Mutating a nanobody against L-threonylcarbamoyladenylate synthase

The target is L-threonylcarbamoyladenylate synthase from Flavobacteriales: MYENNNINVFCDCLEDGKTLLYPTDTIWGLGCDSTNQTAVKKIYSIKKRDLSKPLIALVADKEMLVQYVEALPKNIDNLLVTDQPTTIIYPIGKGLSKGVIAHNGSVAIRIPAAGFALDLVKSFGKPIVSTSANISDAPIPESFDEIDPHILAQVDEVVPLNKEKVASIPSQVLQIMPDGSVKQLR

The starting nanobody, numbered sequentially along its chain, is: QVQLQESGGGLVQPGGSLRLSCAASGRTLSGFNVSWFRQAPGKEREFVAVARRVVGTTFYADSVQGRFTVSRDDAKNTVYLQMNSLKPEDTAVYYCAIKDPAKEEAGFDYWGQGTQVTVSS

This is the structural model for those sequences.
Amino acid sequence: MYENNNINVFCDCLEDGKTLLYPTDTIWGLGCDSTNQTAVKKIYSIKKRDLSKPLIALVADKEMLVQYVEALPKNIDNLLVTDQPTTIIYPIGKGLSKGVIAHNGSVAIRIPAAGFALDLVKSFGKPIVSTSANISDAPIPESFDEIDPHILAQVDEVVPLNKEKVASIPSQVLQIMPDGSVKQLR
Amino acid sequence: QVQLQESGGGLVQPGGSLRLSCAASGRTLSGFNVSWFRQAPGKEREFVAVARRVVGTTFYADSVQGRFTVSRDDAKNTVYLQMNSLKPEDTAVYYCAIKDPAKEEAGFDYWGQGTQVTVSS
């Protein structure tokens, strides 16, 4: 049985540039410190992911968010208040590794609603990569039991919580266009 | 550099037990996760188990869950795979492997030579 103090252990792992498999409010996330270029490259290698496909980052709140995007749209508070998981693509990101910041300068960021992922990013104090735990082009696992054992063998650490949970909340992706308008992509 | 050597394989009857050892030299295992893989003739190498170092969590492939146990003895610089309730389908060459967490390339950086396990009456 694992002790309830494990957040600090996982923060130390992230600070050391390690990759982590952890539960989120949607699916299990494969992640690392978003500001650590070496760690981000490890994620791409594990997934065999095309470098042109950006990774999503988690932040704890609006205060953290504003540190990593150039500007927020006027209606940002309305976009952030939602009852479903929402990833927002901002036109210009900053202070994050290549791969988290896309070739065109944009960045995809989500604030977890609650749970371990929120507590982790709050405690870590920097954005954490969150991508699906699959080899590129393979089906996205909706539960821990669906995760490819090769992913489990490659990742540096696994959070031993919520292994029985199946993803049940649909997620959406919103894009903030350069003119400030919002386009729903999913 | 680290060199890995498996031992403890052999012929065993169905339902029997074996304990494999993965001994390391050149570097200590204390900073590494150690994984076990196996490869049956004509099949792809498949994951069996991993012993993580920092959190101490273990993970097992579904096919061995509840029958195999991985453990570490850092004083002997060795990781063990205890295999109980063996079945003919467990017949394979068993390998231990480690991934250097400092390296960016996926895959395993150091492998042992393998030890044969044969489950047959």
């Amino acid at each position: 049985m694992y002790e309830n103090n494990n957040i600090n252990v996982f923060c130390d792992c992230l600070e050391d540039g390690k990759t982590l498999l952890y539960p989120t409010d949607t699916i299990w996330g494969l992640g690392c410190d978003s500001t650590n270029q070496t760690a981000v490259k490890k994620i791409y290698s594990i997934k065999k992911r095309d470098l042109s496909k950006p990774l999503i980052a988690l932040v704890a709140d609006k205060e953290m968010l504003v540190q990593y995007v150039e500007a927020l749209p006027k209606n940002i508070d309305n976009l952030l208040v939602t009852d479903q998981p929402t990833t927002i693509i901002y036109p210009i990101g900053k202070g994050l590794s290549k791969g988290v910041i896309a070739h065109n300068g944009s960045v995809a960021i989500r604030i977890p609603a609650a749970g371990f992922a929120l507590d982790l990013v709050k405690s870590f104090g920097k954005p954490i990569v969150s991508t699906s735990a699959n080899i590129s082009d393979a089906p996205i696992p909706e539960s821990f039991d669906e995760i490819d054992p090769h992913i489990l063998a490659q990742v540096d650490e696994v959070v031993p919580l919520n292994k029985e949970k199946v993803a049940s909340i649909p997620s959406q992706v919103l894009q903030i266009m350069p003119d400030g308008s919002v386009k729903q992509l999913r | 550099q680290v060199q890995l050597q498996e031992s403890g394989g052999g012929l065993v009857q169905p339902g029997g037990s074996l304990r494999l050892s993965c001994a390391a030299s050149g570097r200590t295992l204390s900073g590494f996760n150690v994984s076990w893989f196996r490869q049956a003739p004509g099949k792809e190498r498949e994951f069996v188990a991993v012993a993580r170092r920092v959190v101490g969590t273990t993970f097992y492939a579904d096919s061995v869950q509840g029958r195999f146990t991985v453990s570490r003895d850092d004083a002997k610089n060795t990781v063990y795979l205890q295999m109980n309730s063996l079945k003919p389908e467990d017949t394979a060459v068993y390998y231990c492997a480690i991934k250097d967490p400092a390296k960016e390339e996926a895959g395993f950086d150091y492998w042992g030579q393998g030890t044969q396990v044969t489950v047959s009456s």

All structures and outcomes here are computed predictions, with no confirmation by experiment.

The first round pairs A106Q with G107L in CDR3, and by the model's reckoning the variant binds far more weakly than the starting design. Originally, binder Ala106 rests against target Ser45 and Ile46, while the backbones of Ala106 and Gly107 hydrogen-bond to target Ser45 and Gln154, respectively. The variant cannot be placed reliably, perhaps because this stretch has little room. The starting design remains the parent sequence.

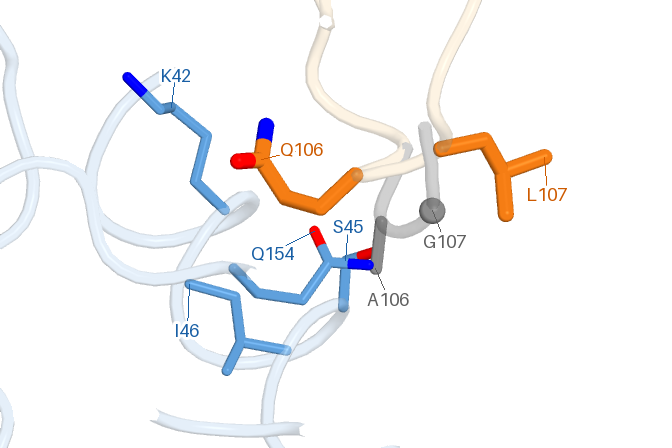
A106Q and G107L beside target Ser45, Ile46 and Gln154, with old side chains gray, new ones orange and target residues blue. The close-ups each come from a single predicted structure, whose polar contacts are dashed; the description keeps to bonds found in a majority of the models.

Modeled next are S35D in CDR1 and G107D, which appear to impair binding severely. Binder Ser35 only grazes target Ala153, next to the Gln154 that binder Gly107 engages. No dependable pose emerges, and the added charges may suit this uncharged patch poorly.

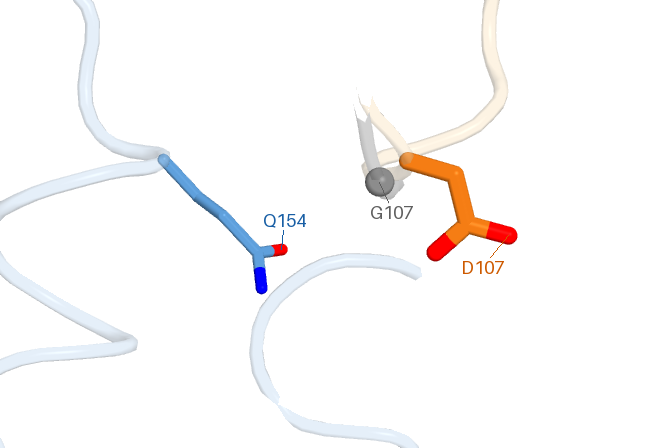
G107D beside target Gln154.

The variant with T57M in CDR2 and G107S is predicted to bind less avidly than the parent sequence. Binder Thr57 merely brushes target Val158, whereas Gly107 supplies the backbone bond to target Gln154. The new arrangement is too uncertain to show which mutation is responsible.

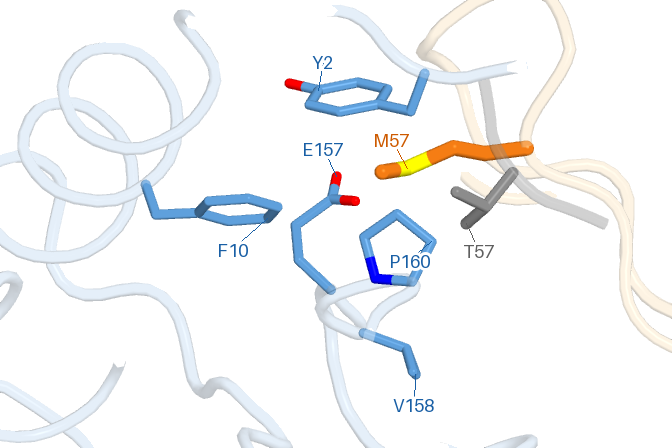
T57M, overlaid on the parent pose, near target Glu157, Val158 and Pro160.

With R53A in CDR2 and E104T in CDR3, the model reckons the nanobody a stronger binder. Position 53 makes no lasting contact either way. Binder Glu104 hydrogen-bonds to target Thr38 and lies against Lys41; Thr104 instead packs on target Lys41 and Lys42 and bonds through its backbone to Ser45. A shorter side chain may seat the loop better on this helix, though R53A could contribute indirectly. Both mutations enter the parent sequence.

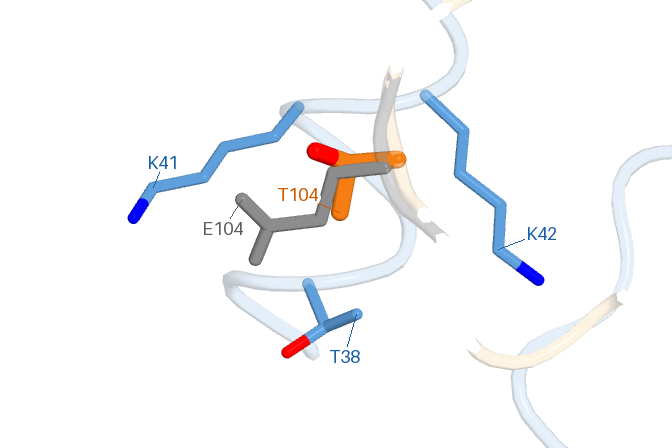
E104T beside target Thr38, Lys41 and Lys42.

The next round models F59R in CDR2 with T104A, and binding appears greatly impaired. In the parent sequence, Phe59 covers target Pro149 and Leu152, and Thr104 meets the target lysines. The variant finds no convincing pose. Putting a charge against nonpolar residues and trimming the threonine could each be costly.

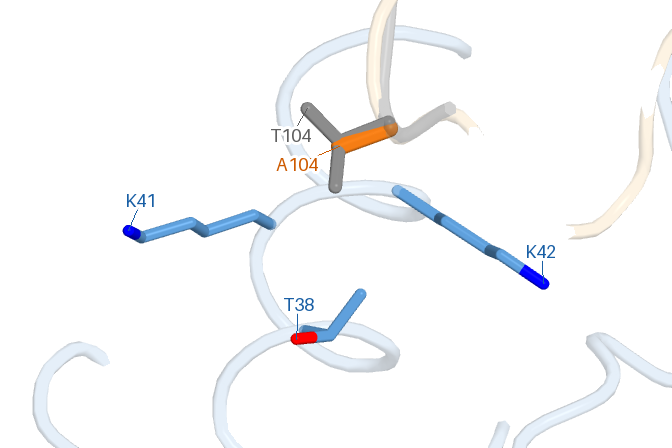
T104A beside target Thr38, Lys41 and Lys42.

The CDR2 variant with R52H and V55L is expected to bind more avidly than the parent sequence. Binder Arg52 hydrogen-bonds to the backbone of target Leu152 and touches Val158. His52 keeps that bond, adds another to the target backbone at Asp156, and lies against Val155 and Glu157. Binder Leu55 retains valine's contact with target Phe10 and trades Glu157 for Pro160, while binder Asn33 gains a bond to the backbone of target Val155. A compact polar ring plausibly suits the exposed backbone, and leucine the nonpolar patch nearby. Both are carried forward.

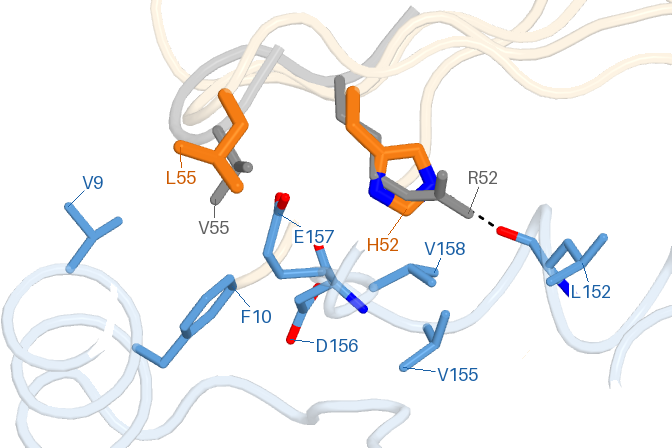
R52H and V55L among target Phe10, Leu152, Val155, Asp156 and Glu157.

By the model's reckoning, L55N with A106Q gives a much weaker binder than the parent sequence. Where binder Leu55 packs on target Phe10 and Pro160, polar Asn55 only skims them, suggesting lost hydrophobic contact. Binder Gln106 preserves the backbone bond to target Ser45, but its packing shifts from Ser45 to Lys48.

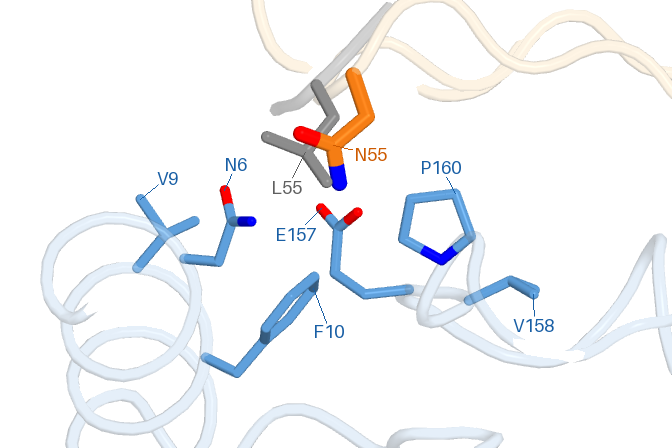
L55N near target Phe10, Val158 and Pro160.

Here the modeled mutations are F59I and, in CDR3, K99F, and they appear to impair binding. Binder Ile59 meets target Phe144, Leu152 and Val158 just as Phe59 does, and binder Phe99 packs on target Ala153 and Gln154, where lysine hardly makes contact. However, binder Asn33 exchanges its bond to the target backbone at Asp156 for one at Ala153, and framework Phe47 leaves target Ala153. These shifts may outweigh the added packing.

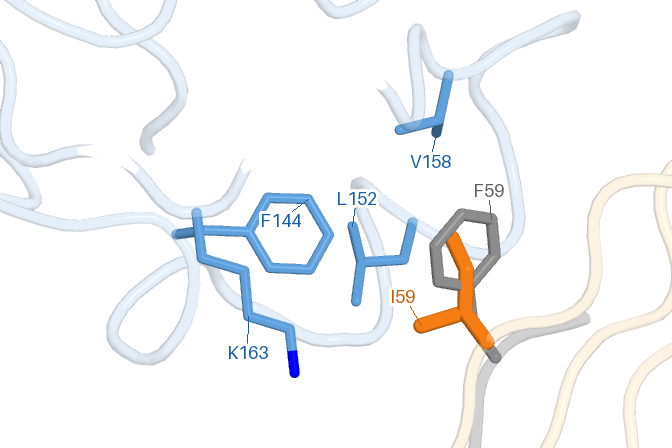
F59I beside target Phe144, Leu152 and Val158.

With V50S and F59M, both in CDR2, the nanobody is expected to bind far less avidly. Binder Val50 lightly touches target Leu152, part of the hydrophobic patch under binder Phe59. The variant has no trustworthy pose, so its contacts cannot explain the loss.

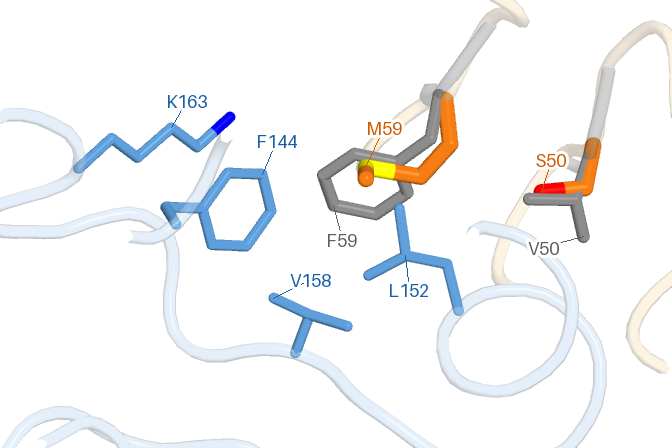
F59M and V50S, overlaid on the parent pose, near target Phe144, Leu152 and Val158.

The model rates the G107T and F108L variant a weaker binder than the parent sequence. Binder Thr107 keeps the backbone bond to target Gln154, but Leu108 scarcely reaches target Ala153 and Gln154, on which the phenylalanine rests. The backbone bond from binder Pro101 to target Lys42 also goes, suggesting that CDR3 sits differently.

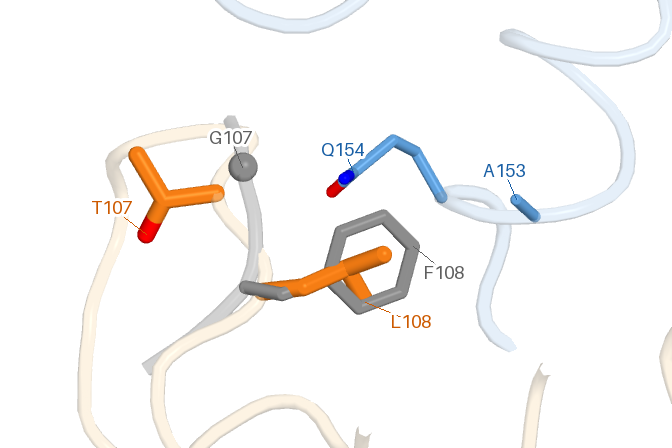
F108L and G107T beside target Ala153 and Gln154.

When N33F in CDR1 is modeled with G107R, binding appears to suffer badly. Binder Asn33 hydrogen-bonds to the target backbone at Val155 and Asp156, which a phenyl ring cannot do, and arginine adds bulk by target Gln154. Either might explain why no settled complex emerges.

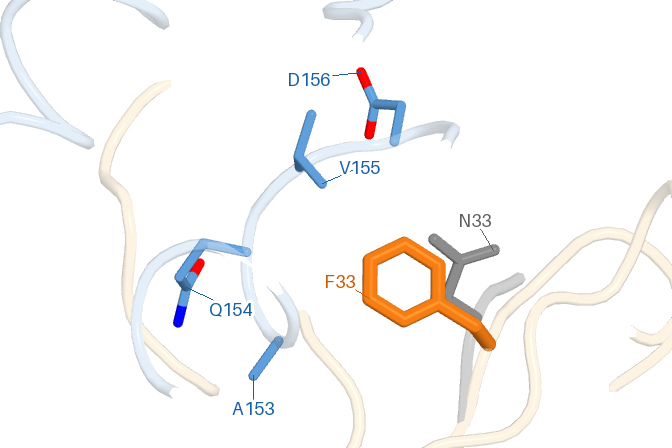
N33F beside target Ala153, Gln154, Val155 and Asp156.

The S35E and A106L variant is predicted to bind much less avidly than the parent sequence. Both mutations enlarge small binder residues, Ser35 by target Ala153 and Ala106 against target Ser45. Crowding is a reasonable guess, but the variant's position is too doubtful to tell.

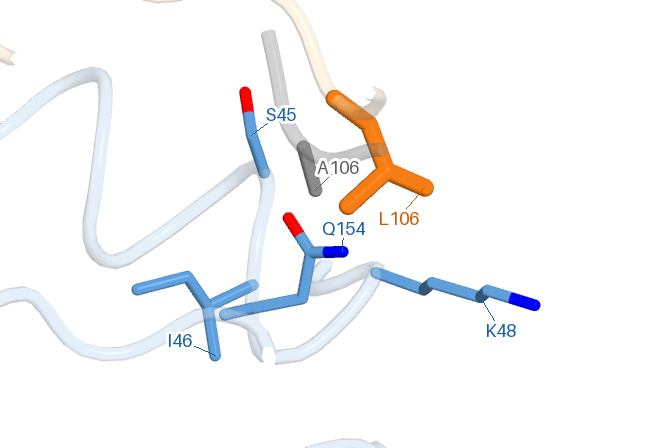
A106L near target Ser45, Ile46, Lys48 and Gln154.

Combining the reversion H52R with T104D gives, by the model's reckoning, a far weaker binder. Binder Asp104 forms a salt bridge with target Lys41 but lacks threonine's contact with Lys42. Binder Arg52 keeps the bond to target Leu152 and loses that to Asp156, while binder Asn33 loses its bond to target Val155. The charge pair seemingly cannot make up for the poorer hold on the target backbone.

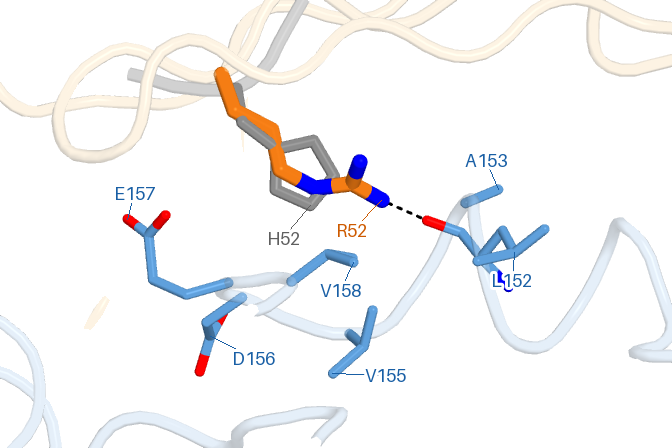
H52R among target Leu152, Val155, Asp156 and Glu157.

This round models N33D with T57S, and the pair appears to impair binding. Binder Asp33 gives up asparagine's bonds to the target backbone and puts a negative charge near target Asp156, a probable source of repulsion. Binder Ser57 just grazes target Glu157 and Val158, where threonine has no steady contact.

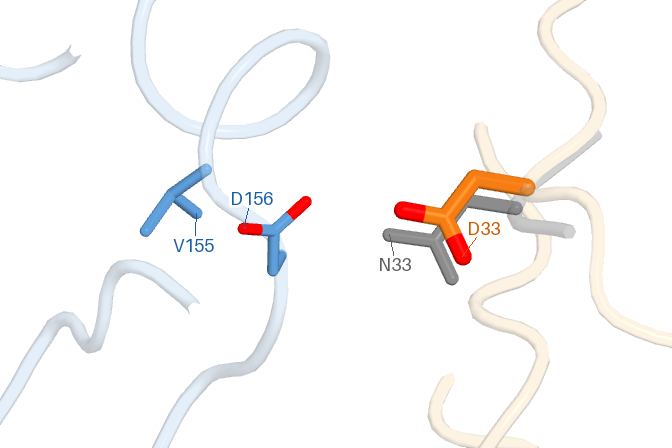
N33D beside target Val155 and Asp156.

The L55F and F108L variant is expected to bind about as well as the parent sequence, which is retained. Binder Phe55 stays on target Phe10 and swaps Pro160 for Val9. Binder Leu108 packs on target Ala153 but not Gln154, and binder Ala106 loses its bond to target Ser45. New contacts from framework Phe37 to target His150 and Ala153 may offset these losses.

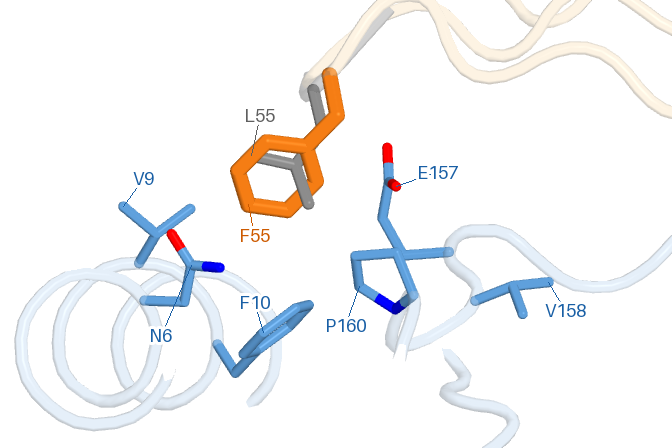
L55F near target Val9, Phe10 and Pro160.

For E105T with G107M, both in CDR3, the model predicts weaker binding. Binder residue 105 only brushes target Ser45 in either form. Met107 has no stable contact, and glycine's backbone bond to target Gln154 passes to binder Ala106, as though the loop slips to accommodate the side chain.

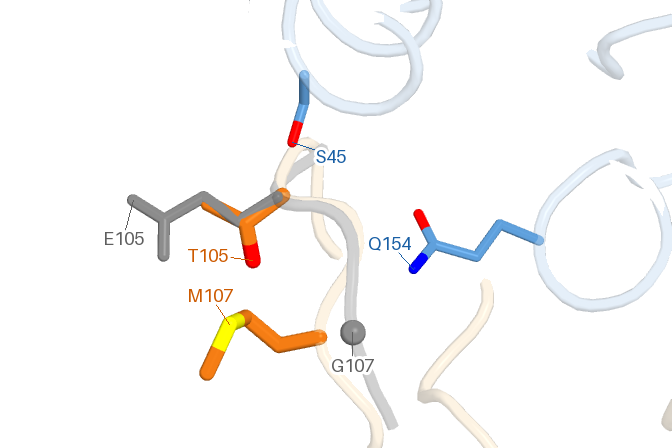
G107M and E105T beside target Ser45 and Gln154.

Modeled together, L55I and F59S appear to enhance binding. Binder Ile55 keeps leucine's contacts with target Phe10 and Pro160, adds Cys13 and Glu157, and bonds through its backbone to Glu157. Binder Val54 also gains a backbone bond to target Glu157, and binder Thr57 bonds to the backbone of target Val158. Of phenylalanine's target contacts, Ser59 retains only Leu152. The pair may let CDR2 settle closer to the target, and both are kept.

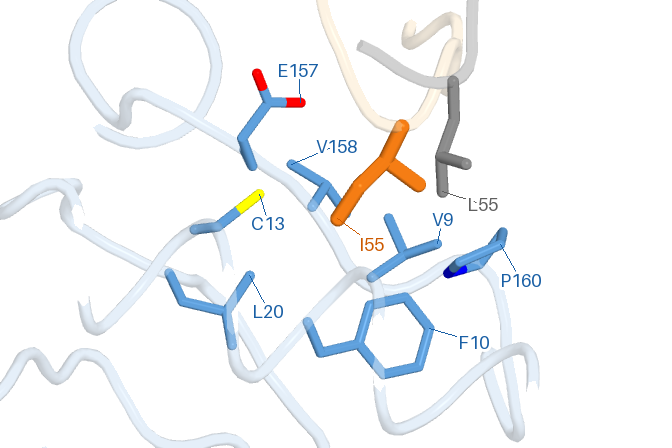
L55I among target Phe10, Cys13, Glu157 and Pro160.

The best design overall carries R52H, R53A, V55I, F59S and E104T, has a confidently modeled interface, and is predicted to bind far better than the start: QVQLQESGGGLVQPGGSLRLSCAASGRTLSGFNVSWFRQAPGKEREFVAVAHAVIGTTSYADSVQGRFTVSRDDAKNTVYLQMNSLKPEDTAVYYCAIKDPAKTEAGFDYWGQGTQVTVSS

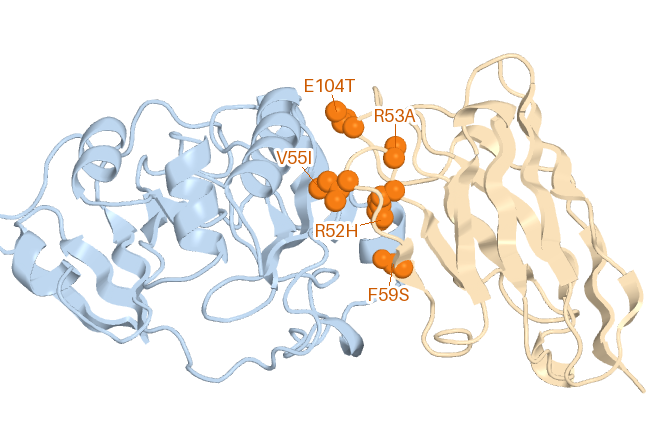
The final complex, with the target pale blue, the binder pale orange and side chains that differ from the start as orange spheres.

Because the mutations come in pairs, preferences at single positions are inferences. The predictions chiefly favor a binder that hydrogen-bonds along the target backbone from Leu152 to Val158, using compact polar residues: Asn33, His52 and Thr57. They favor a hydrophobic residue at binder position 55, isoleucine in the best design, against target Phe10, Cys13 and Pro160. Binder Phe47 and Phe108 cover the target surface around Pro149, Ala153 and Gln154, whereas binder position 59 needs no ring and can be serine, at least alongside Ile55. In CDR3, they favor Thr104 against target Lys42, with small Ala106 and Gly107 offering their backbones to target Ser45 and Gln154.

On the binder, the predictions argue against enlarging residues 106 or 107, acidic residues at 33 or 35, phenylalanine at 33, asparagine at 55, and giving up bonds to the target backbone for a salt bridge elsewhere.